# Reading the interface of a minibinder, swap by swap

The starting design was a minibinder of 74 residues with two helices, set against an HTH araC/xylS-type domain-containing protein from Marinobacter sp. C1S70. Every structure and binding effect described here was computed, not measured.

Target sequence: MPLKGSPAPKSEANLEFLVARTRCHRKPGNLEADETAMQVRELIMSQPGRPCNTENIARRLDISPRTLRQHLASAGTSFRELRNEIRESFATLYLKDTNVPLESISEKLGFSDQAGFTKAYRSWTGTTPGDVRRQARSKK

Starting design: MSERRRRLRRRAERSYRWARRRKRELEAAIRRLRERRRESGGGDDPIDPALVRAKARLFFIKRYIRRLERRLAQ

Backbone model:
Amino acid sequence: MPLKGSPAPKSEANLEFLVARTRCHRKPGNLEADETAMQVRELIMSQPGRPCNTENIARRLDISPRTLRQHLASAGTSFRELRNEIRESFATLYLKDTNVPLESISEKLGFSDQAGFTKAYRSWTGTTPGDVRRQARSKK
Amino acid sequence: MSERRRRLRRRAERSYRWARRRKRELEAAIRRLRERRRESGGGDDPIDPALVRAKARLFFIKRYIRRLERRLAQ
């Protein structure tokens, strides 16, 4: 990933590196779209439970919200899909690798309650958080 | 057309090298975080958010590498 050239704190060096290369054509190619989608994932992952929107992400990438939407659409995705992808990944890791209660996982990922988390998780994965946790624990 | 294709391939190669380096860094970070947890004796202690975040990042960087490999194979 190319760099924009601005120095950044150590923990954010990877993010700034990713951001530096998003300035491009009005219509991105497939490679550029994949790069943008990866950059958006990194931004969401830096604060996985915090609300963020297309405008915040676009500002961090130094592009317009419209250009960001075009890049993500060219990559076959959307901001909502990327955010849900990240939430699913974090949820699965919490379920398999930790003893964090489902209610706490729900809160950490920005859901208003555990029922909403369970419905979303089932929609994303085809299974429930409880089943995933039970499966992971039985493999011990 | 041919020059544009070569330019895009070189860009993909640079991205690929960067992504592979990042993957190695994440794997090393995960090993260090697991060593620290084992040395403290607390396998049941509170979650380490750093470990969860590193594993999530590793998952996505691996996917990105696979996409770049497909492009470079064309």

The binder's second helix supplied most of the interface. Near its beginning, Val52, Arg53, Lys55 and Ala56 covered a hydrophobic patch formed by target Phe90, Leu93 and Tyr94. Farther along, binder Phe60 and Tyr64 lay against the target's helices, while binder Lys55, Arg57, Arg63, Arg67 and Arg71 formed salt bridges with acidic target residues. From the first helix, Arg11, Ala12 and Ser15 met the target around Leu31 and Glu35. This was the first working design, the best so far, from which mutants were made and against which they were judged.

(1) Following F60N, the complex showed greatly impaired predicted binding. Binder Phe60, midway along the second helix, had nestled among target Arg41, Met45, Glu85, Ile86 and Ser89. With asparagine there, the binder could not be placed reliably. A small polar amide probably could not replace the broad nonpolar surface of the ring.

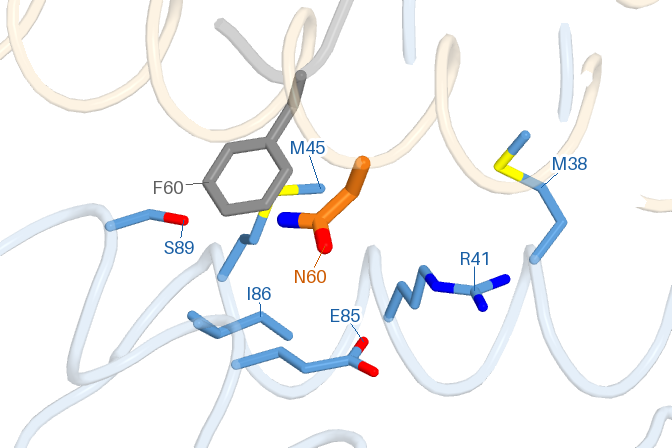
F60N, with the old side chain in gray, the new one in orange, and target residues including Met45, Ile86 and Ser89 in blue. Dashes in these pictures mark polar contacts in a single prediction; the text follows the consensus of the predictions, so the two can differ.

(2) Predicted affinity for the target after R11L and A12D was sharply reduced. Both first-helix residues had rested on target Leu31, and binder Arg11 had paired with target Glu35. In the mutant the binder shifted: Leu11 met target Arg21 and His25, and Asp12 formed a salt bridge with that same arginine. Removing a positive charge and adding a negative one near an acidic surface may have displaced the helix, though neither swap was tested alone.

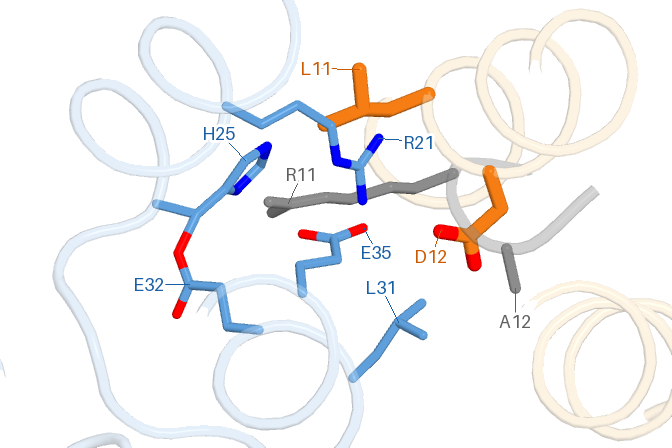
R11L and A12D, with target Arg21, His25, Leu31, Glu32 and Glu35.

(3) As a result of K55E, much of the computed affinity was lost. Binder Lys55 had lain across target Leu93 and formed a salt bridge with target Asp97, whereas the mutant had no dependable placement. Glutamate presumably turned an attraction to that aspartate into a repulsion.

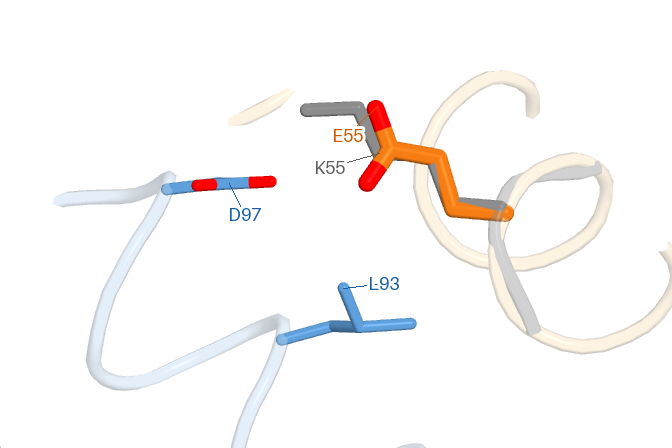
K55E laid onto the earlier design's pose, beside target Leu93 and Asp97.

(4) F59N is worth a look, because it severely impaired modelled binding. Binder Phe59 had only grazed target Ser89, yet the mutant's position on the target became uncertain. So light a contact does not explain the loss. One possibility is that asparagine, a poor helix former, unsettled the helix next to binder Phe60.

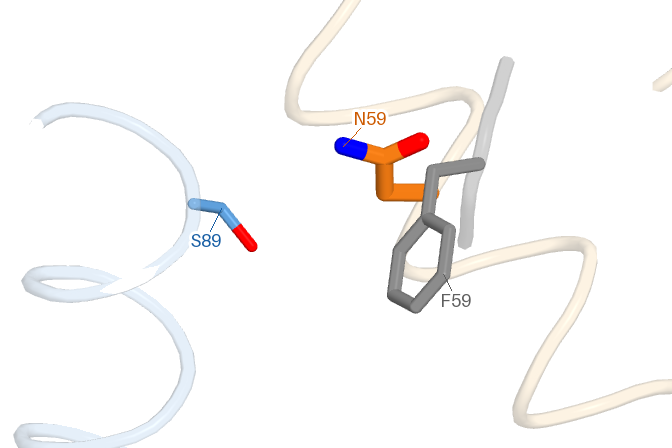
F59N, with target Ser89.

(5) Following Y64I, predicted binding was far weaker. Binder Tyr64 had spread its ring over target Asp34, Glu35 and Met38, and no convincing arrangement emerged with isoleucine. Hydrophobicity alone was apparently not enough, perhaps because a shorter, branched side chain cannot cover the same surface as a flat ring.

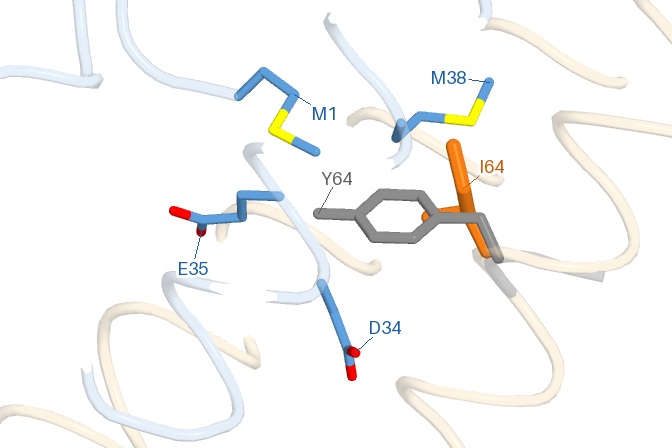
Y64I laid onto the earlier design's pose, with target Asp34, Glu35 and Met38.

(6) Computed affinity after Y64F was improved. Binder Phe64 touched target Asp34, Glu35 and Met38 just as tyrosine had, so the contacts alone do not account for the gain. The swap removed only a hydroxyl, which may have been costly to shield from water without a good hydrogen bond in return. This mutant became the working design.

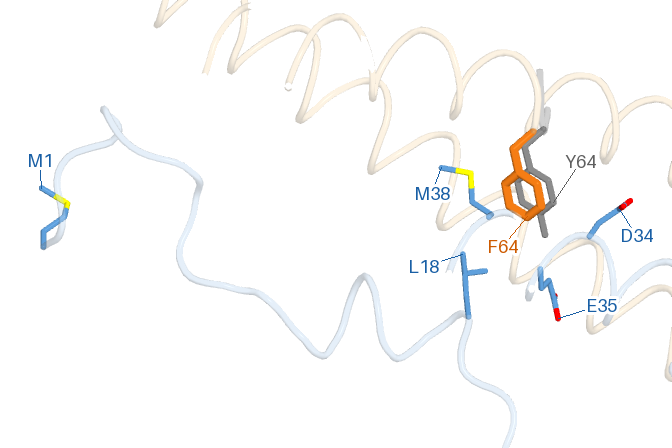
Y64F, with target residues including Asp34, Glu35 and Met38.

(7) As a result of R36N, predicted affinity was neither gained nor lost to any clear degree. Binder position 36, in the first helix, made no lasting contact with the target as either arginine or asparagine, which probably explains the indifference. The swap was not kept.

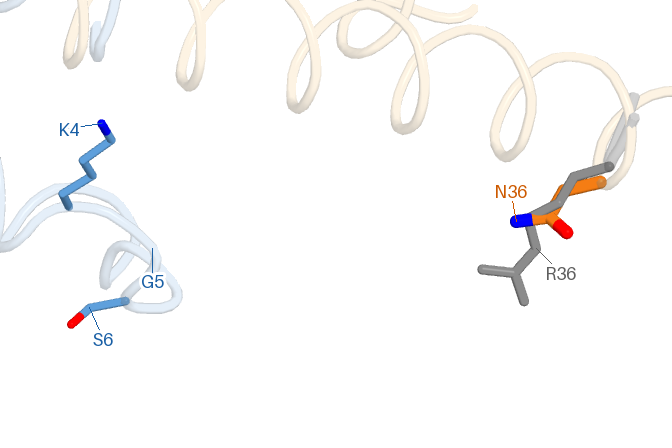
R36N, with target Lys4, Gly5 and Ser6.

(8) The pair A12L and R67K deserves a look, because it hardly moved modelled binding. Binder Leu12 sat against target Leu31 as alanine had, and binder Lys67 preserved the salt bridge to target Asp34. Each swap conserved the relevant chemistry, nonpolar in one place and positive in the other. Neither was carried forward.

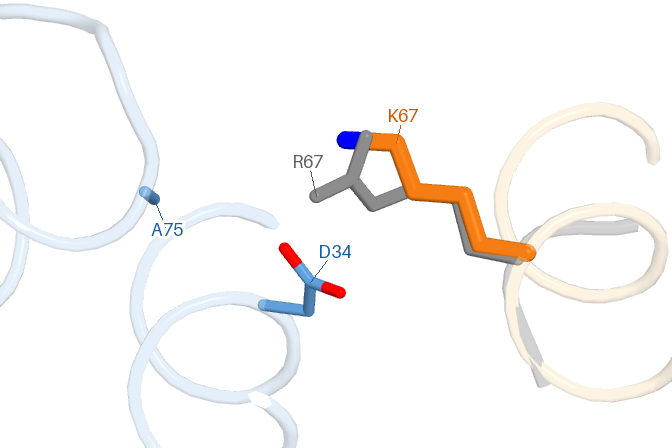
R67K, with target Asp34 and Ala75.

(9) Following E25R, the complex showed essentially unchanged predicted binding. Neither side chain at this first-helix position engaged the target consistently. Unlike the charge reversal at binder Lys55, this one had no salt bridge with the target to break. The working design retained Glu25.

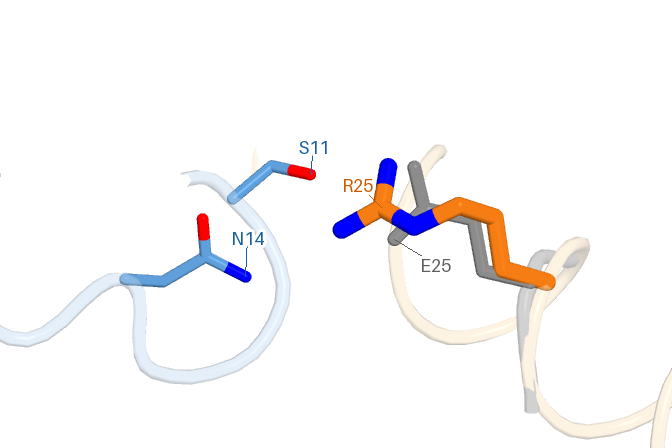
E25R, with target Ser11 and Asn14.

(10) Expected affinity after R70G and R71Y was improved. Binder position 70, near the end of the second helix, had no stable target contact before or after. Binder Arg71 had leaned on target Asn30 and Leu31, with a hydrogen bond to the Asn30 backbone and a salt bridge to Asp34. Tyrosine kept the packing and the backbone bond, added one to the backbone of target Leu31, and replaced the salt bridge with a hydrogen bond. The binder shifted, and its Trp18 left target Asn14. A ring with a polar tip plausibly suits this junction of loop and helix, but the credit belongs to the pair. Both swaps entered the working design.

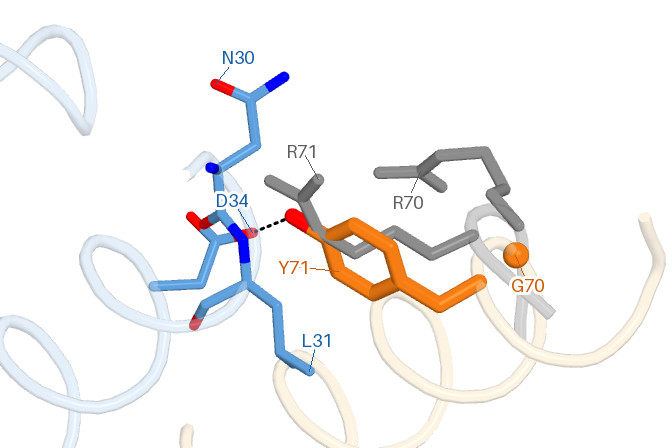
R70G and R71Y, with target Asn30, Leu31 and Asp34.

(11) As a result of V52L and K55L, predicted affinity fell. Binder Leu52 still reached target Phe90, Leu93 and Tyr94, as valine had, but the pose changed and binder Leu55 held neither target Leu93 nor Asp97. Losing the lysine is a likely cause, in keeping with K55E, although the extra bulk at position 52 could have contributed. The pair was dropped.

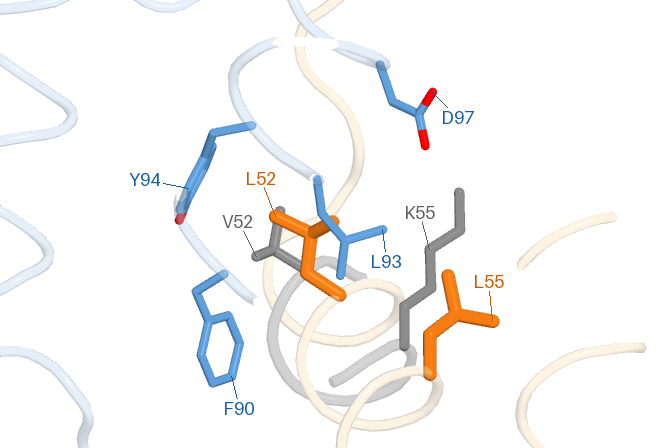
V52L and K55L, with target Phe90, Leu93, Tyr94 and Asp97.

(12) S15D with R22Y merits attention, because it greatly weakened computed binding. In the first helix, Ser15 had formed a hydrogen bond with target Glu35, while Arg22 had no regular partner on the target. The mutant could not be positioned with confidence. Aspartate would put a negative charge beside that glutamate, a reasonable explanation, though the tyrosine cannot be cleared of blame.

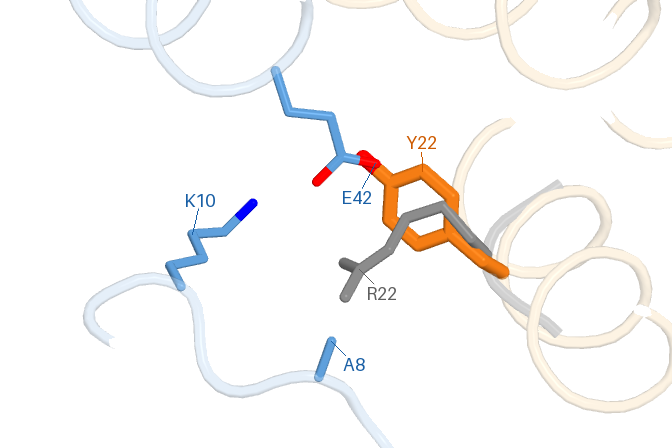
R22Y laid onto the earlier design's pose, with target Ala8, Lys10 and Glu42.

(13) Following F60Y and F64W, modelled binding stayed about the same. Binder Tyr60 kept most of the old ring's neighbours, apart from target Met38, and added hydrogen bonds to target Glu85 and Ser89. Binder Trp64 still covered target Asp34, Glu35 and Met38. As the binder moved, its Arg67 reached the backbone of target Arg26 and Lys27, while its Ala12 and Ile61 parted from target Leu31 and Met38, respectively. Gains and losses may have cancelled, and neither swap was kept.

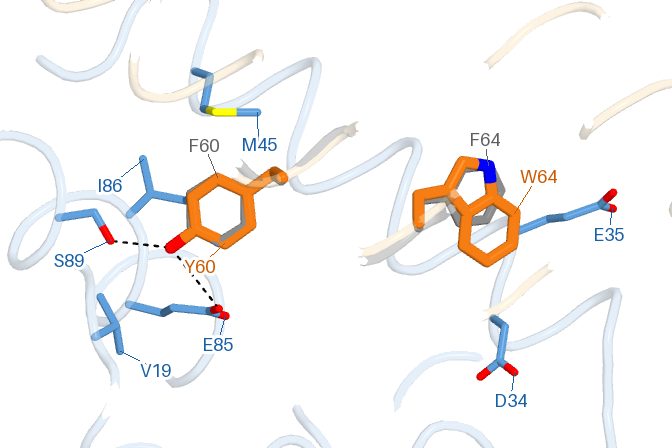
F60Y and F64W, with the old binder laid onto the new pose and target residues including Asp34, Glu35, Glu85 and Ser89.

(14) Predicted affinity after F60Y alone was effectively unchanged. Tyrosine retained the packing of binder Phe60 and formed a hydrogen bond with target Ser89. The pose shifted, so that binder Lys55 traded target Leu93 for Ser11, and binder Phe59 met target Leu15 and Val19. A new hydrogen bond need not help, since its partners must first give up bonds to water. Phe60 stayed in the working design.

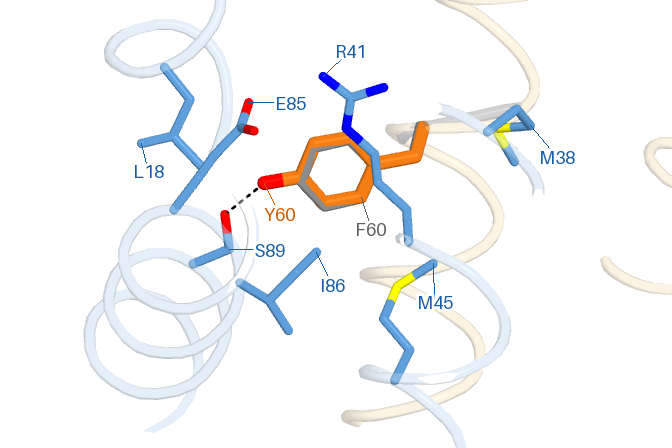
F60Y, with the old binder laid onto the new pose and target residues including Met38, Met45, Ile86 and Ser89.

(15) As a result of K55E and F64L, a great deal of predicted affinity was lost. Binder Lys55 had engaged target Leu93 and Asp97, and binder Phe64 had covered target Asp34, Glu35 and Met38. No trustworthy pose remained. Because K55E had been very damaging by itself in the starting design, this mutant says little about leucine at position 64.

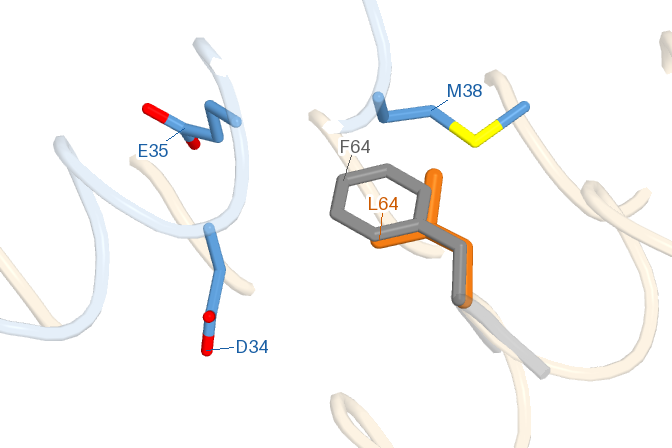
F64L laid onto the earlier design's pose, with target Asp34, Glu35 and Met38.

(16) R21I is worth noting, because it left computed binding much as it was. Binder Arg21, in the first helix, had no persistent target contact, and isoleucine merely brushed target Pro9 in a shifted pose. That probably buried too little surface to matter, and the swap was not retained.

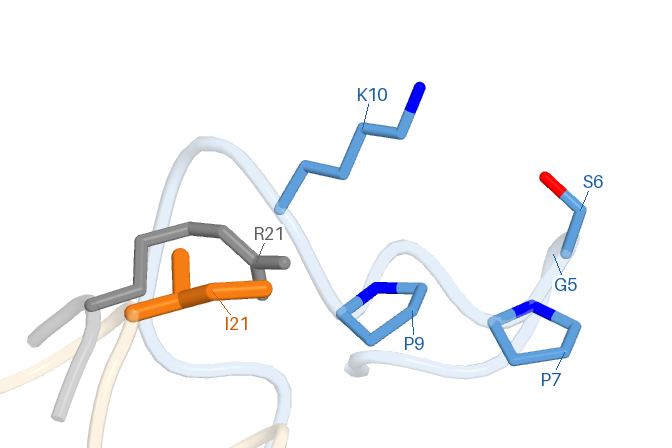
R21I, with target Gly5, Ser6, Pro7, Pro9 and Lys10.

(17) Following P49A, the complex showed improved predicted binding. Binder Pro49, at the start of the second helix, had no steady hold on the target, and alanine only skimmed target Tyr94. The larger changes came elsewhere as the binder resettled. Its Arg37 gained a hydrogen bond to the backbone of target Asp97, its Asp48 replaced Ile47 against target Thr98, and its Ile61 left target Met38. Removing the rigid proline may have let the turn between the helices fit better. The swap joined the working design.

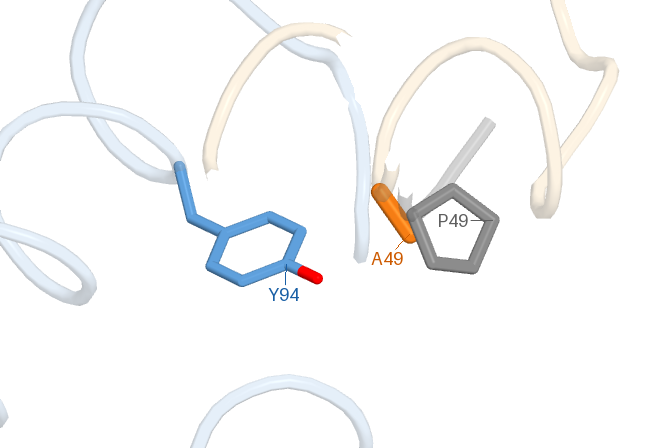
P49A, with target Tyr94.

(18) Modelled affinity after F59Y was about unchanged. In the working design, binder Phe59 now lay against target Leu15 and Leu18, whereas tyrosine made only glancing contact with target Ser89. That packing therefore seemed dispensable, at least with an aromatic residue still in place. The swap was not kept.

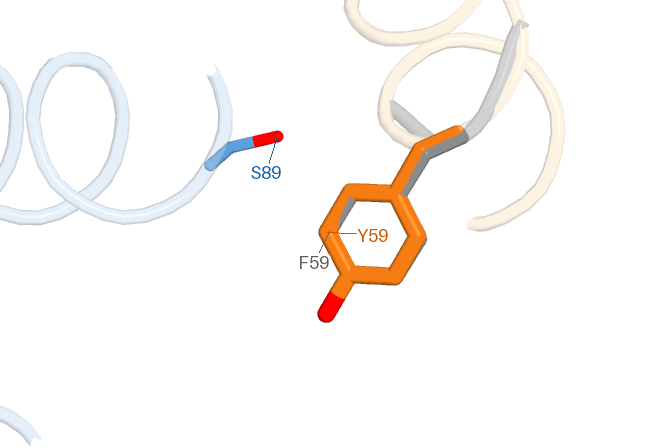
F59Y, with the old binder laid onto the new pose, beside target Ser89.

The best design overall was mutant 17, which carried P49A, Y64F, R70G and R71Y. It was predicted to bind far better than the starting design, and its interface was modelled with confidence.

Final design: MSERRRRLRRRAERSYRWARRRKRELEAAIRRLRERRRESGGGDDPIDAALVRAKARLFFIKRFIRRLEGYLAQ

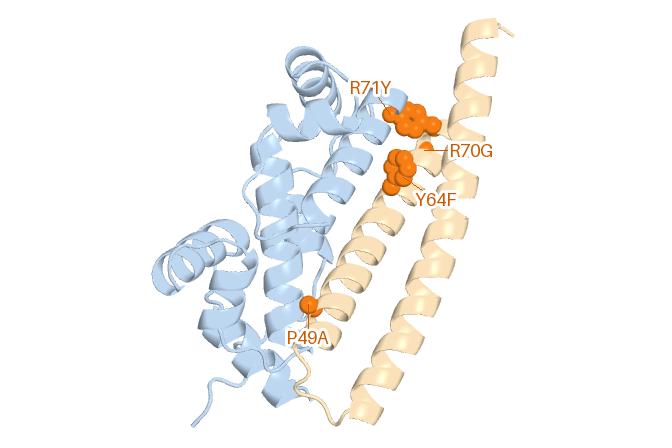
The whole final complex, with the target in pale blue, the binder in pale orange, and side chains that differ from the start as orange spheres.

For this target, the predictions favored a helix with aromatic residues at the centre of its binding face. Binder position 60 accepted phenylalanine or tyrosine against target Met38, Met45 and Ile86. At binder position 64, phenylalanine did better than tyrosine, and tryptophan was tolerated alongside F60Y. Position 59 also fared best with a ring. Toward one end of the helix, binder Val52 and Ala56 supplied nonpolar surface around target Phe90, and alanine was preferred to proline at binder position 49. At the other end, binder Tyr71, favored together with Gly70, bonded to the backbone of target Asn30 and Leu31.

Around this core, the predictions favored positive charges and hydrogen bond donors facing the target's acids, most clearly binder Lys55 opposite target Asp97. In the final model, binder Arg11 and Ser15 also met target Glu35, binder Arg22 and Arg57 met target Glu42, and binder Arg63 and Arg67 met target Glu85 and Asp34, respectively. The swaps to avoid were asparagine at binder position 59 or 60, isoleucine at 64 and glutamate at 55. Aspartate at 12 or 15 and leucine at 55 were also suspect, although each was seen only in a pair.